# Designing a nanobody against a MarR-type protein

The target is a MarR-type helix-turn-helix protein from Sphingomonadales, possibly just one domain of it.

Target sequence: MRLVKSQSDDVFLTQLDALTFRFEDVPRLLRRTIDTALDGNDLSRTQWRLLAYALREEGMTQTELARCLELERAGVGQAIDALERKQLLERTKAPGDRRVWRIVPTDKARQLVPELRETINEVYEQMFDGFLDTEVETLHGFLDRIMINLGD

Starting nanobody: QVQLVESGGGPVEAGGSLRLSCAASGRRFFLYDLAWFRQAPGKEREFLSVLESFDRSTSIADSVKGRFTMSRDPAKITVYLQMNGLKPEDTAVYYCAAAHFFTRREEAFEPYVTDWGQGTQVTVSS

Computed backbone of the complex, before any changes:
Amino acid sequence: MRLVKSQSDDVFLTQLDALTFRFEDVPRLLRRTIDTALDGNDLSRTQWRLLAYALREEGMTQTELARCLELERAGVGQAIDALERKQLLERTKAPGDRRVWRIVPTDKARQLVPELRETINEVYEQMFDGFLDTEVETLHGFLDRIMINLGD
Amino acid sequence: QVQLVESGGGPVEAGGSLRLSCAASGRRFFLYDLAWFRQAPGKEREFLSVLESFDRSTSIADSVKGRFTMSRDPAKITVYLQMNGLKPEDTAVYYCAAAHFFTRREEAFEPYVTDWGQGTQVTVSS
């Protein structure tokens, strides 16, 4: 059986298909770039994100951190375990409820912050090289609007 | 490496208002947080407010809540401190600061300030 003789000028993909495929590619490339940059600190992007939330607001539970990271609780638990082994986070008991663990950063983590911030900022400077600050703000706004339209 | 230039200070009568401005340059403003502090003669520098770049939220110290408001002009890399109902005890040098981030600890803020402006004097007469 011979294949149907389709012509190369048939349009299968649209301009919006091309755009949305880039939505899938950009996060993948960014994750890889951040993971490479953090290699000198022995941290993954997930571990960096978790540490950043814990540093910003101390005492979050594992469930609260999972919500912030939009990850399953088991994956957050693995990241917390890894950071605890690196002595960057600690689990502490909540006052008034000994069944609830709260996650706090260590002094070692706080001392690491300036280096981590500069490492990540260098990635952002690379990512947005050639962009005006107003263009970056506009992009953020466009992404927010898309998220709302998709049910966020 | 962030340059910060404050303006808008000066003498003002008690009960009056001032708007301070801080122009930031040298790095993309979305790479750091911007904050206002003040220092009265003989006192330690006091945190007043912060604009966090992560979620664009603002926080303001309890001592000035209801009187001071922090805002940003997104078209200009500039943050403002609107000060209303000024009192003689508000007399101080007001500083703009850039920080890697601010840590929230039980309604307190601990800044990791990397850059300070030169300050602008506010003097409130009785």

The site is mostly helical. It includes target residues 52–58 and a long stretch from Asp107 to Asp144, where acidic side chains mix with arginines and hydrophobic patches.

All structures and binding outcomes here are computed, not measured. Numbering runs sequentially along each chain, without an antibody scheme. Changes are always in the binder, and each design is compared with the template, the best design so far.

## 1. D33E/D55Y

What follows from lengthening a CDR1 acid and making a CDR2 acid aromatic?

Result: Predicted affinity is higher, and this becomes the template. Binder Tyr55 lies against target Arg56, replacing a salt bridge; aromatic rings often suit arginine's flat, charged end. Position 33 makes no lasting contact either way. The binder's own Arg56 also gains a salt bridge to target Asp144, so the cause is not isolated.

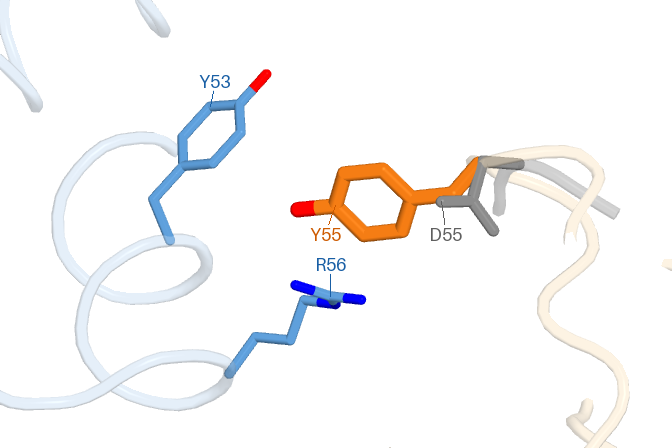
D55Y near target Tyr53 and Arg56, with the old side chain gray, the new one orange and target residues blue, as in all close-ups. Here and below, any dashes link polar atoms that lie close in one sampled model; the text counts only contacts that most of the models share.

## 2. E52S/R105N

Can neutral polar residues replace charges in CDR2 and CDR3?

Result: This is a much poorer predicted binder. Binder position 52 loses its salt bridge to target Arg56. Position 105 loses its bridge to target Glu58, though it also sheds a like charge near target Arg110. Either change could be responsible.

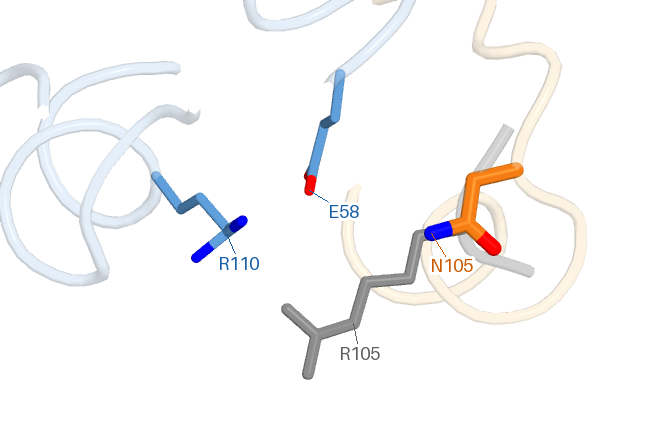
R105N near target Glu58 and Arg110.

## 3. R104S

What does a small, uncharged residue do at this CDR3 position?

Result: It comes out far behind in the prediction. Binder Arg104 rests against target Arg56 and Glu57, despite sharing the former's charge. Serine still hydrogen-bonds to the target Arg56 backbone, but the pose shifts and binder Arg27 loses its salt bridges. The long side chain may help seat the nanobody.

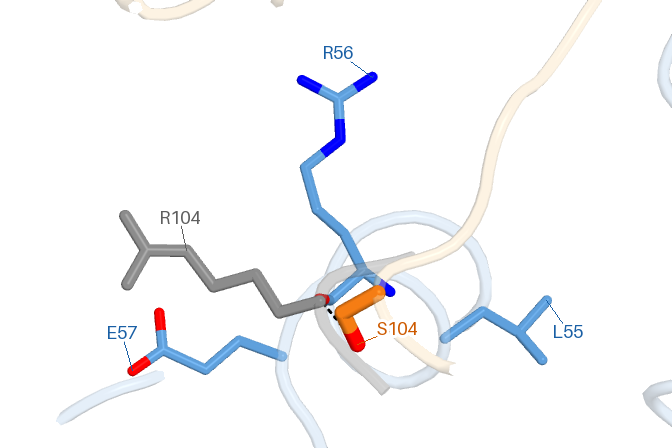
R104S beside target Leu55, Arg56 and Glu57.

## 4. Y112F

Does this CDR3 ring need its hydroxyl?

Result: Predicted affinity is lower. Both rings contact target Val113, while binder His100 loses touch with target Glu118. These contacts do not explain the hydroxyl's value.

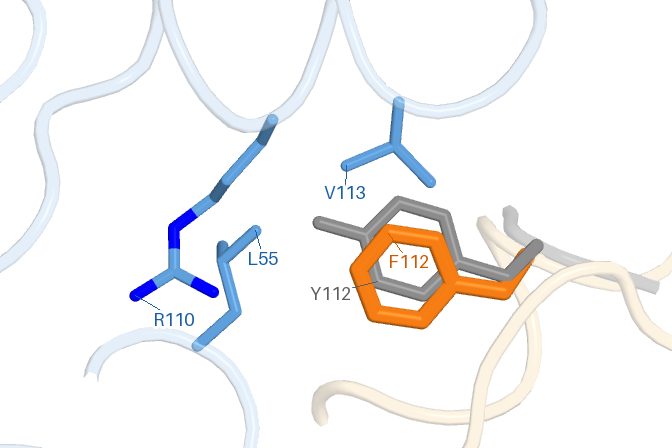
Y112F with target Leu55, Arg110 and Val113.

## 5. F29Y/R56S

How does adding a CDR1 hydroxyl while shortening a CDR2 arginine fare?

Result: By the model, binding is far less likely, and no reliable pose emerges. In the template, binder Phe29 only grazes target Asp133, whereas binder Arg56 engages target His140 and Asp144. Losing the arginine is the likelier cause, though unproven.

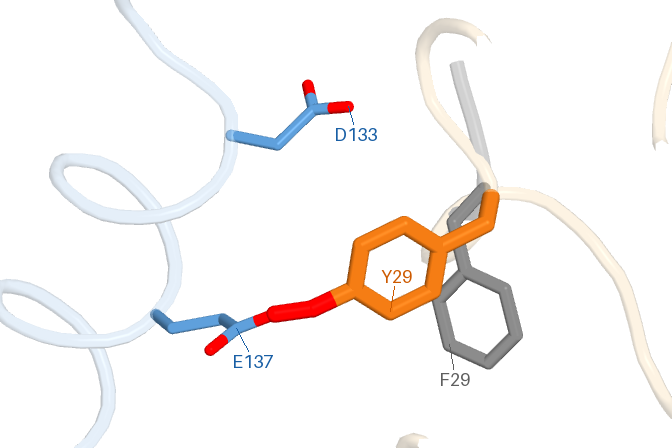
F29Y near target Asp133 and Glu137.

## 6. F30V/Y55D

What if a CDR1 ring shrinks and position 55 returns to aspartate?

Result: The pair falls behind in the prediction. Binder Val30 contacts target Asp133 and Glu137 but misses Val136, the hydrophobic partner of the original phenylalanine. Binder Asp55 recovers its salt bridge to target Arg56, while binder Leu31 loses its backbone hydrogen bond to target Asn121. The changes cannot be judged separately.

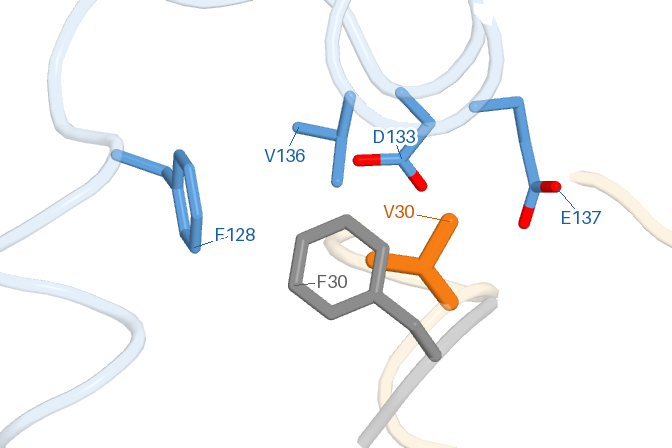
F30V among target Phe128, Asp133, Val136 and Glu137.

## 7. R27I/R28F

Can hydrophobic residues stand in for CDR1's neighboring arginines?

Result: Predicted affinity drops sharply, and the binder's placement is uncertain. Template Arg27 pairs with target Glu118 and Glu125. Template Arg28 pairs with target Asp133 and hydrogen-bonds to the backbone of target Phe128 and Phe131. Neither replacement offers a charge or a side-chain donor to this acidic surface.

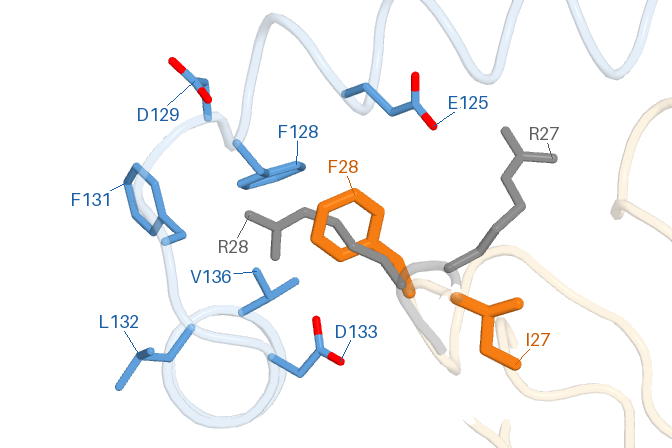
R27I/R28F laid onto the template's pose, with target Glu125, Phe128, Asp133 and their neighbors.

## 8. L31G/F54I

What happens when hydrophobic side chains in CDR1 and CDR2 are trimmed?

Result: The design is a far poorer predicted binder, with no dependable pose. Binder Leu31 nestles among target Asn121, Tyr124 and Glu125, and binder Phe54 meets target Tyr53. Glycine probably leaves a gap and loosens the loop, but losing the ring may also matter.

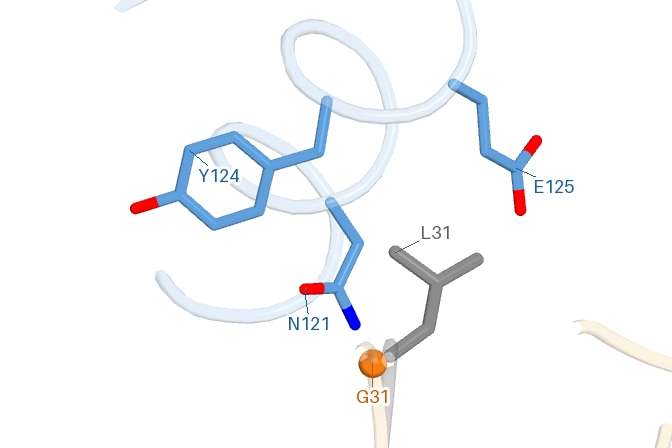
L31G beside target Asn121, Tyr124 and Glu125.

## 9. F30G/E52S

How does glycine in CDR1 combine with serine in CDR2?

Result: The prediction puts it far behind. Binder Gly30 gives up the ring's contacts with target Asp133 and Val136. Binder Ser52 holds target Arg56 by a hydrogen bond rather than a salt bridge. Binder Glu33 now pairs with that arginine, apparently without making up the losses.

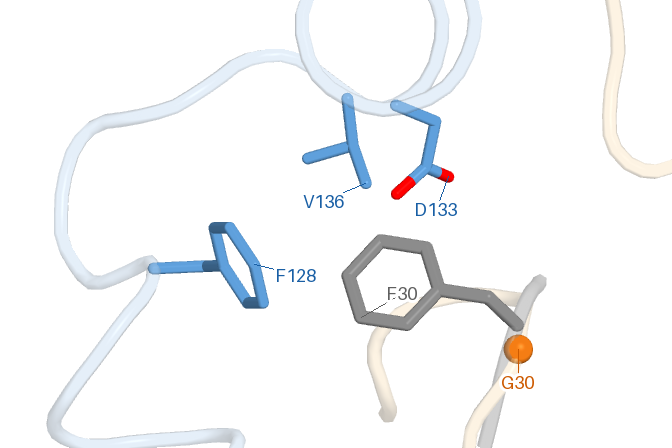
F30G near target Phe128, Asp133 and Val136.

## 10. F30P/T103R

What do a CDR1 proline and another CDR3 arginine bring?

Result: Binding becomes much less likely by the model, which cannot settle on a pose. Proline removes the ring lying against target Val136 and constrains the backbone. Arginine replaces binder Thr103, which hydrogen-bonds to the target Leu55 backbone, and may bring unwelcome charge near target Arg56.

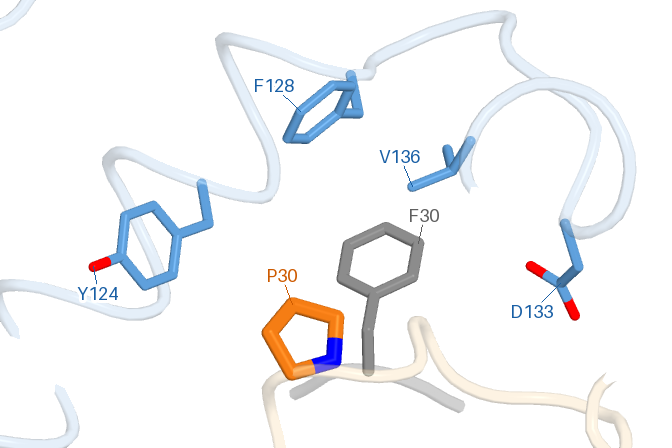
F30P with target Tyr124, Phe128, Asp133 and Val136.

## 11. R28Y

Can tyrosine take this arginine's place in CDR1?

Result: Predicted affinity is much lower, and no trustworthy pose is found. This change isolates binder Arg28. Tyrosine can donate a hydrogen bond, but probably cannot match arginine's hold on both target Asp133 and the backbone of target Phe128 and Phe131.

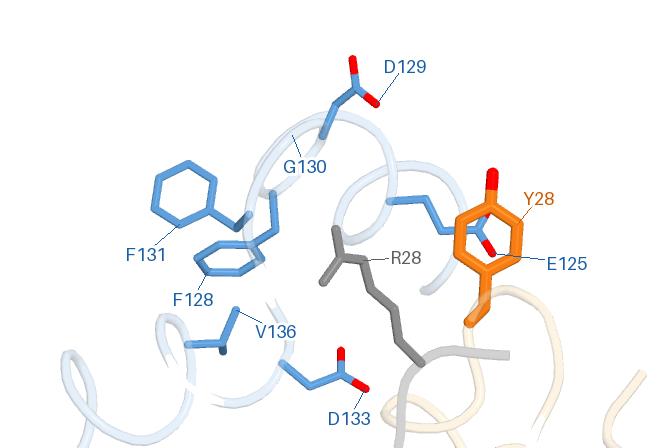
R28Y laid onto the template's pose, with target Phe128, Phe131, Asp133 and their neighbors.

## 12. R105N

How does this CDR3 change behave alone?

Result: It is a better predicted binder and becomes the template. Binder Asn105 hydrogen-bonds to target Glu58, keeping that partner without placing positive charge near target Arg110, which binder Tyr112 now touches. Relief of repulsion is a plausible reason. The outcome also points to E52S as the harmful change in design 2.

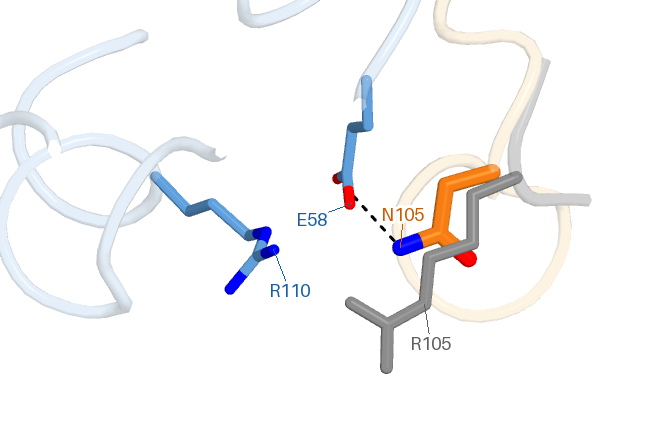
R105N with target Glu58 and Arg110.

## 13. R28K/E52L

What comes of lysine in CDR1 together with leucine in CDR2?

Result: The design trails far behind in the prediction. Binder Lys28 keeps the charge and the hydrogen bond to the target Phe131 backbone, yet loses the Asp133 salt bridge and the Phe128 hydrogen bond. Binder Leu52 merely brushes target Arg56, although binder Glu33 again pairs with it. Both changes may contribute.

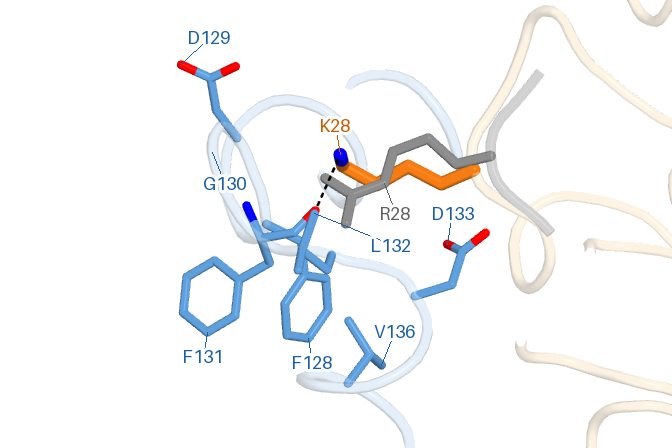
R28K with target Phe128, Phe131, Asp133 and their neighbors.

## 14. R28T/R56K

Can threonine and lysine replace arginines in CDR1 and CDR2?

Result: Predicted affinity falls steeply, leaving the pose unresolved. Binder Thr28 is uncharged and probably too short to span target Asp133 and the nearby backbone. Binder Lys56 stays positive but lacks the flat group arginine can offer target His140 and Asp144; its own effect is unknown.

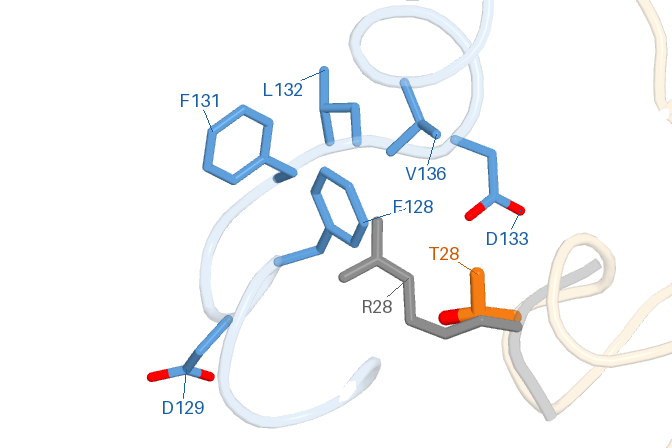
R28T near target Phe128, Phe131, Asp133 and their neighbors.

## 15. H100L/A108Y

What do a leucine and a new ring do in CDR3?

Result: This design comes out ahead in the prediction and becomes the template. Binder Leu100 keeps histidine's contacts with target Pro114, Arg117 and Glu118. Where alanine hardly reached target Arg110, binder Tyr108 leans against it and hydrogen-bonds to target Asp107. Binder Tyr112 also gains a hydrogen bond to the target Arg110 backbone. The added contacts suggest a role for Tyr108, but neither change is tested alone.

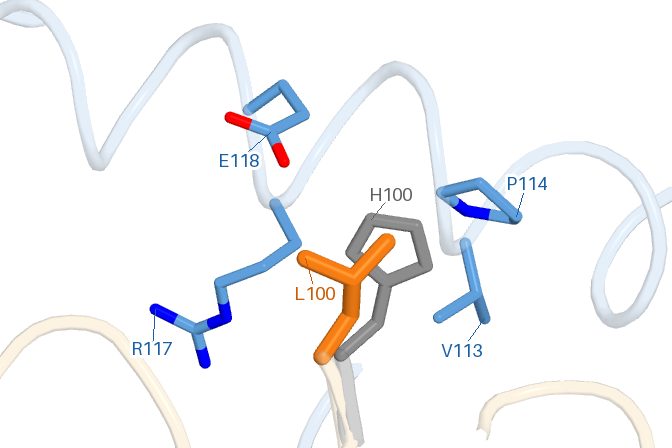
H100L among target Val113, Pro114, Arg117 and Glu118.

## 16. R104S/Y112F

How do these CDR3 changes fare together on the new template?

Result: They make a much poorer predicted binder. Binder Ser104 reduces a salt bridge with target Glu57 to a hydrogen bond. Binder Phe112 loses the hydrogen bond to the target Arg110 backbone and the contacts with Val113 and Pro114, suggesting that the hydroxyl positions the ring. Binder Tyr108 also loses its bond to target Asp107.

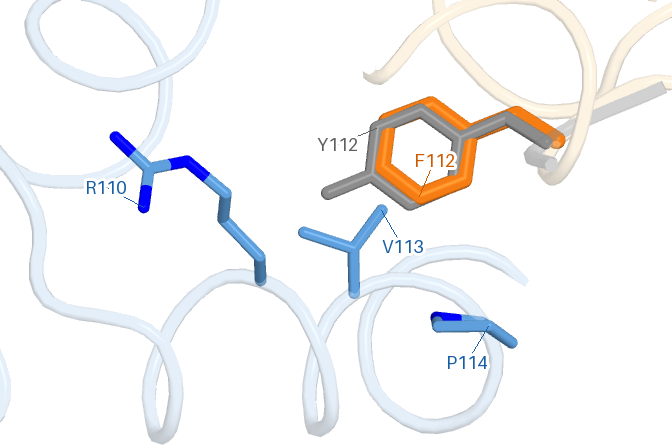
Y112F beside target Arg110, Val113 and Pro114.

## 17. F101M/R104S

What if a flexible methionine accompanies that serine in CDR3?

Result: By the model, it is less likely to bind. Binder Met101 keeps the ring's contacts with target Leu55 and Val113 but not Ala52 or Arg56. Binder Ser104 again forgoes the salt bridge to target Glu57. Since R104S alone lowers predicted affinity in design 3, methionine cannot be singled out.

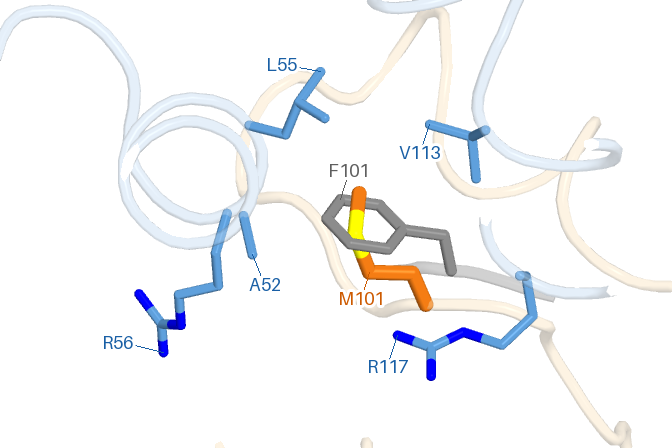
F101M with target Ala52, Leu55, Arg56, Val113 and Arg117.

## 18. F29L/F54D

Can leucine and aspartate replace rings in CDR1 and CDR2?

Result: Predicted affinity is far lower. Binder Leu29 gains contact with target Asp133, and position 54 only skims target His140 before and after. However, binder Arg27 loses its salt bridges, and binder Arg28 its bond to the target Phe128 backbone. The rings may support the loops' arrangement.

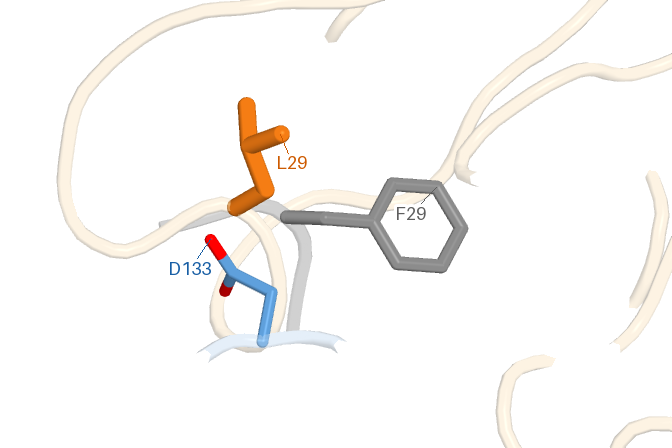
F29L next to target Asp133.

## What this target wants

Design 15 is the best overall, carrying D33E/D55Y/H100L/R105N/A108Y. It is a far better predicted binder than the starting nanobody, though its modelled interface is only moderately confident.

Final sequence: QVQLVESGGGPVEAGGSLRLSCAASGRRFFLYELAWFRQAPGKEREFLSVLESFYRSTSIADSVKGRFTMSRDPAKITVYLQMNGLKPEDTAVYYCAAALFFTRNEEYFEPYVTDWGQGTQVTVSS

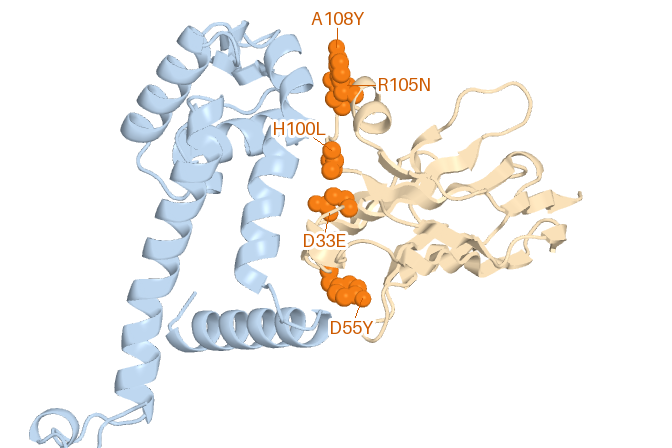
The final complex, with the target pale blue, the binder pale orange and side chains that differ from the start as orange spheres.

In CDR1, the predictions favor arginines facing the target's acids, most clearly binder Arg28 at target Asp133 and the adjacent backbone. Binder Arg27 serves target Glu118 and Glu125, while hydrophobic Phe30 and Leu31 cover target Val136 and Tyr124, respectively.

In CDR2, they favor complementary charges: binder Glu52 for target Arg56, and binder Arg56 for target Asp144. Framework Arg72 pairs with target Glu137 but is never varied.

In CDR3, they favor long Arg104 by target Glu57, neutral Asn105 by target Glu58, and Tyr112 with its hydroxyl by target Arg110. With less direct evidence, they support binder Tyr108 at target Asp107, Thr103 at the target Leu55 backbone, and hydrophobic Leu100 and Phe101 around target Pro114 and Val113.

The predictions discourage replacing binder Arg28, neutralizing Glu52, shortening Arg104 or keeping a positive charge at position 105. Designs that trim CDR1's hydrophobic residues also fall behind in the model, though always with a second change that may share the blame.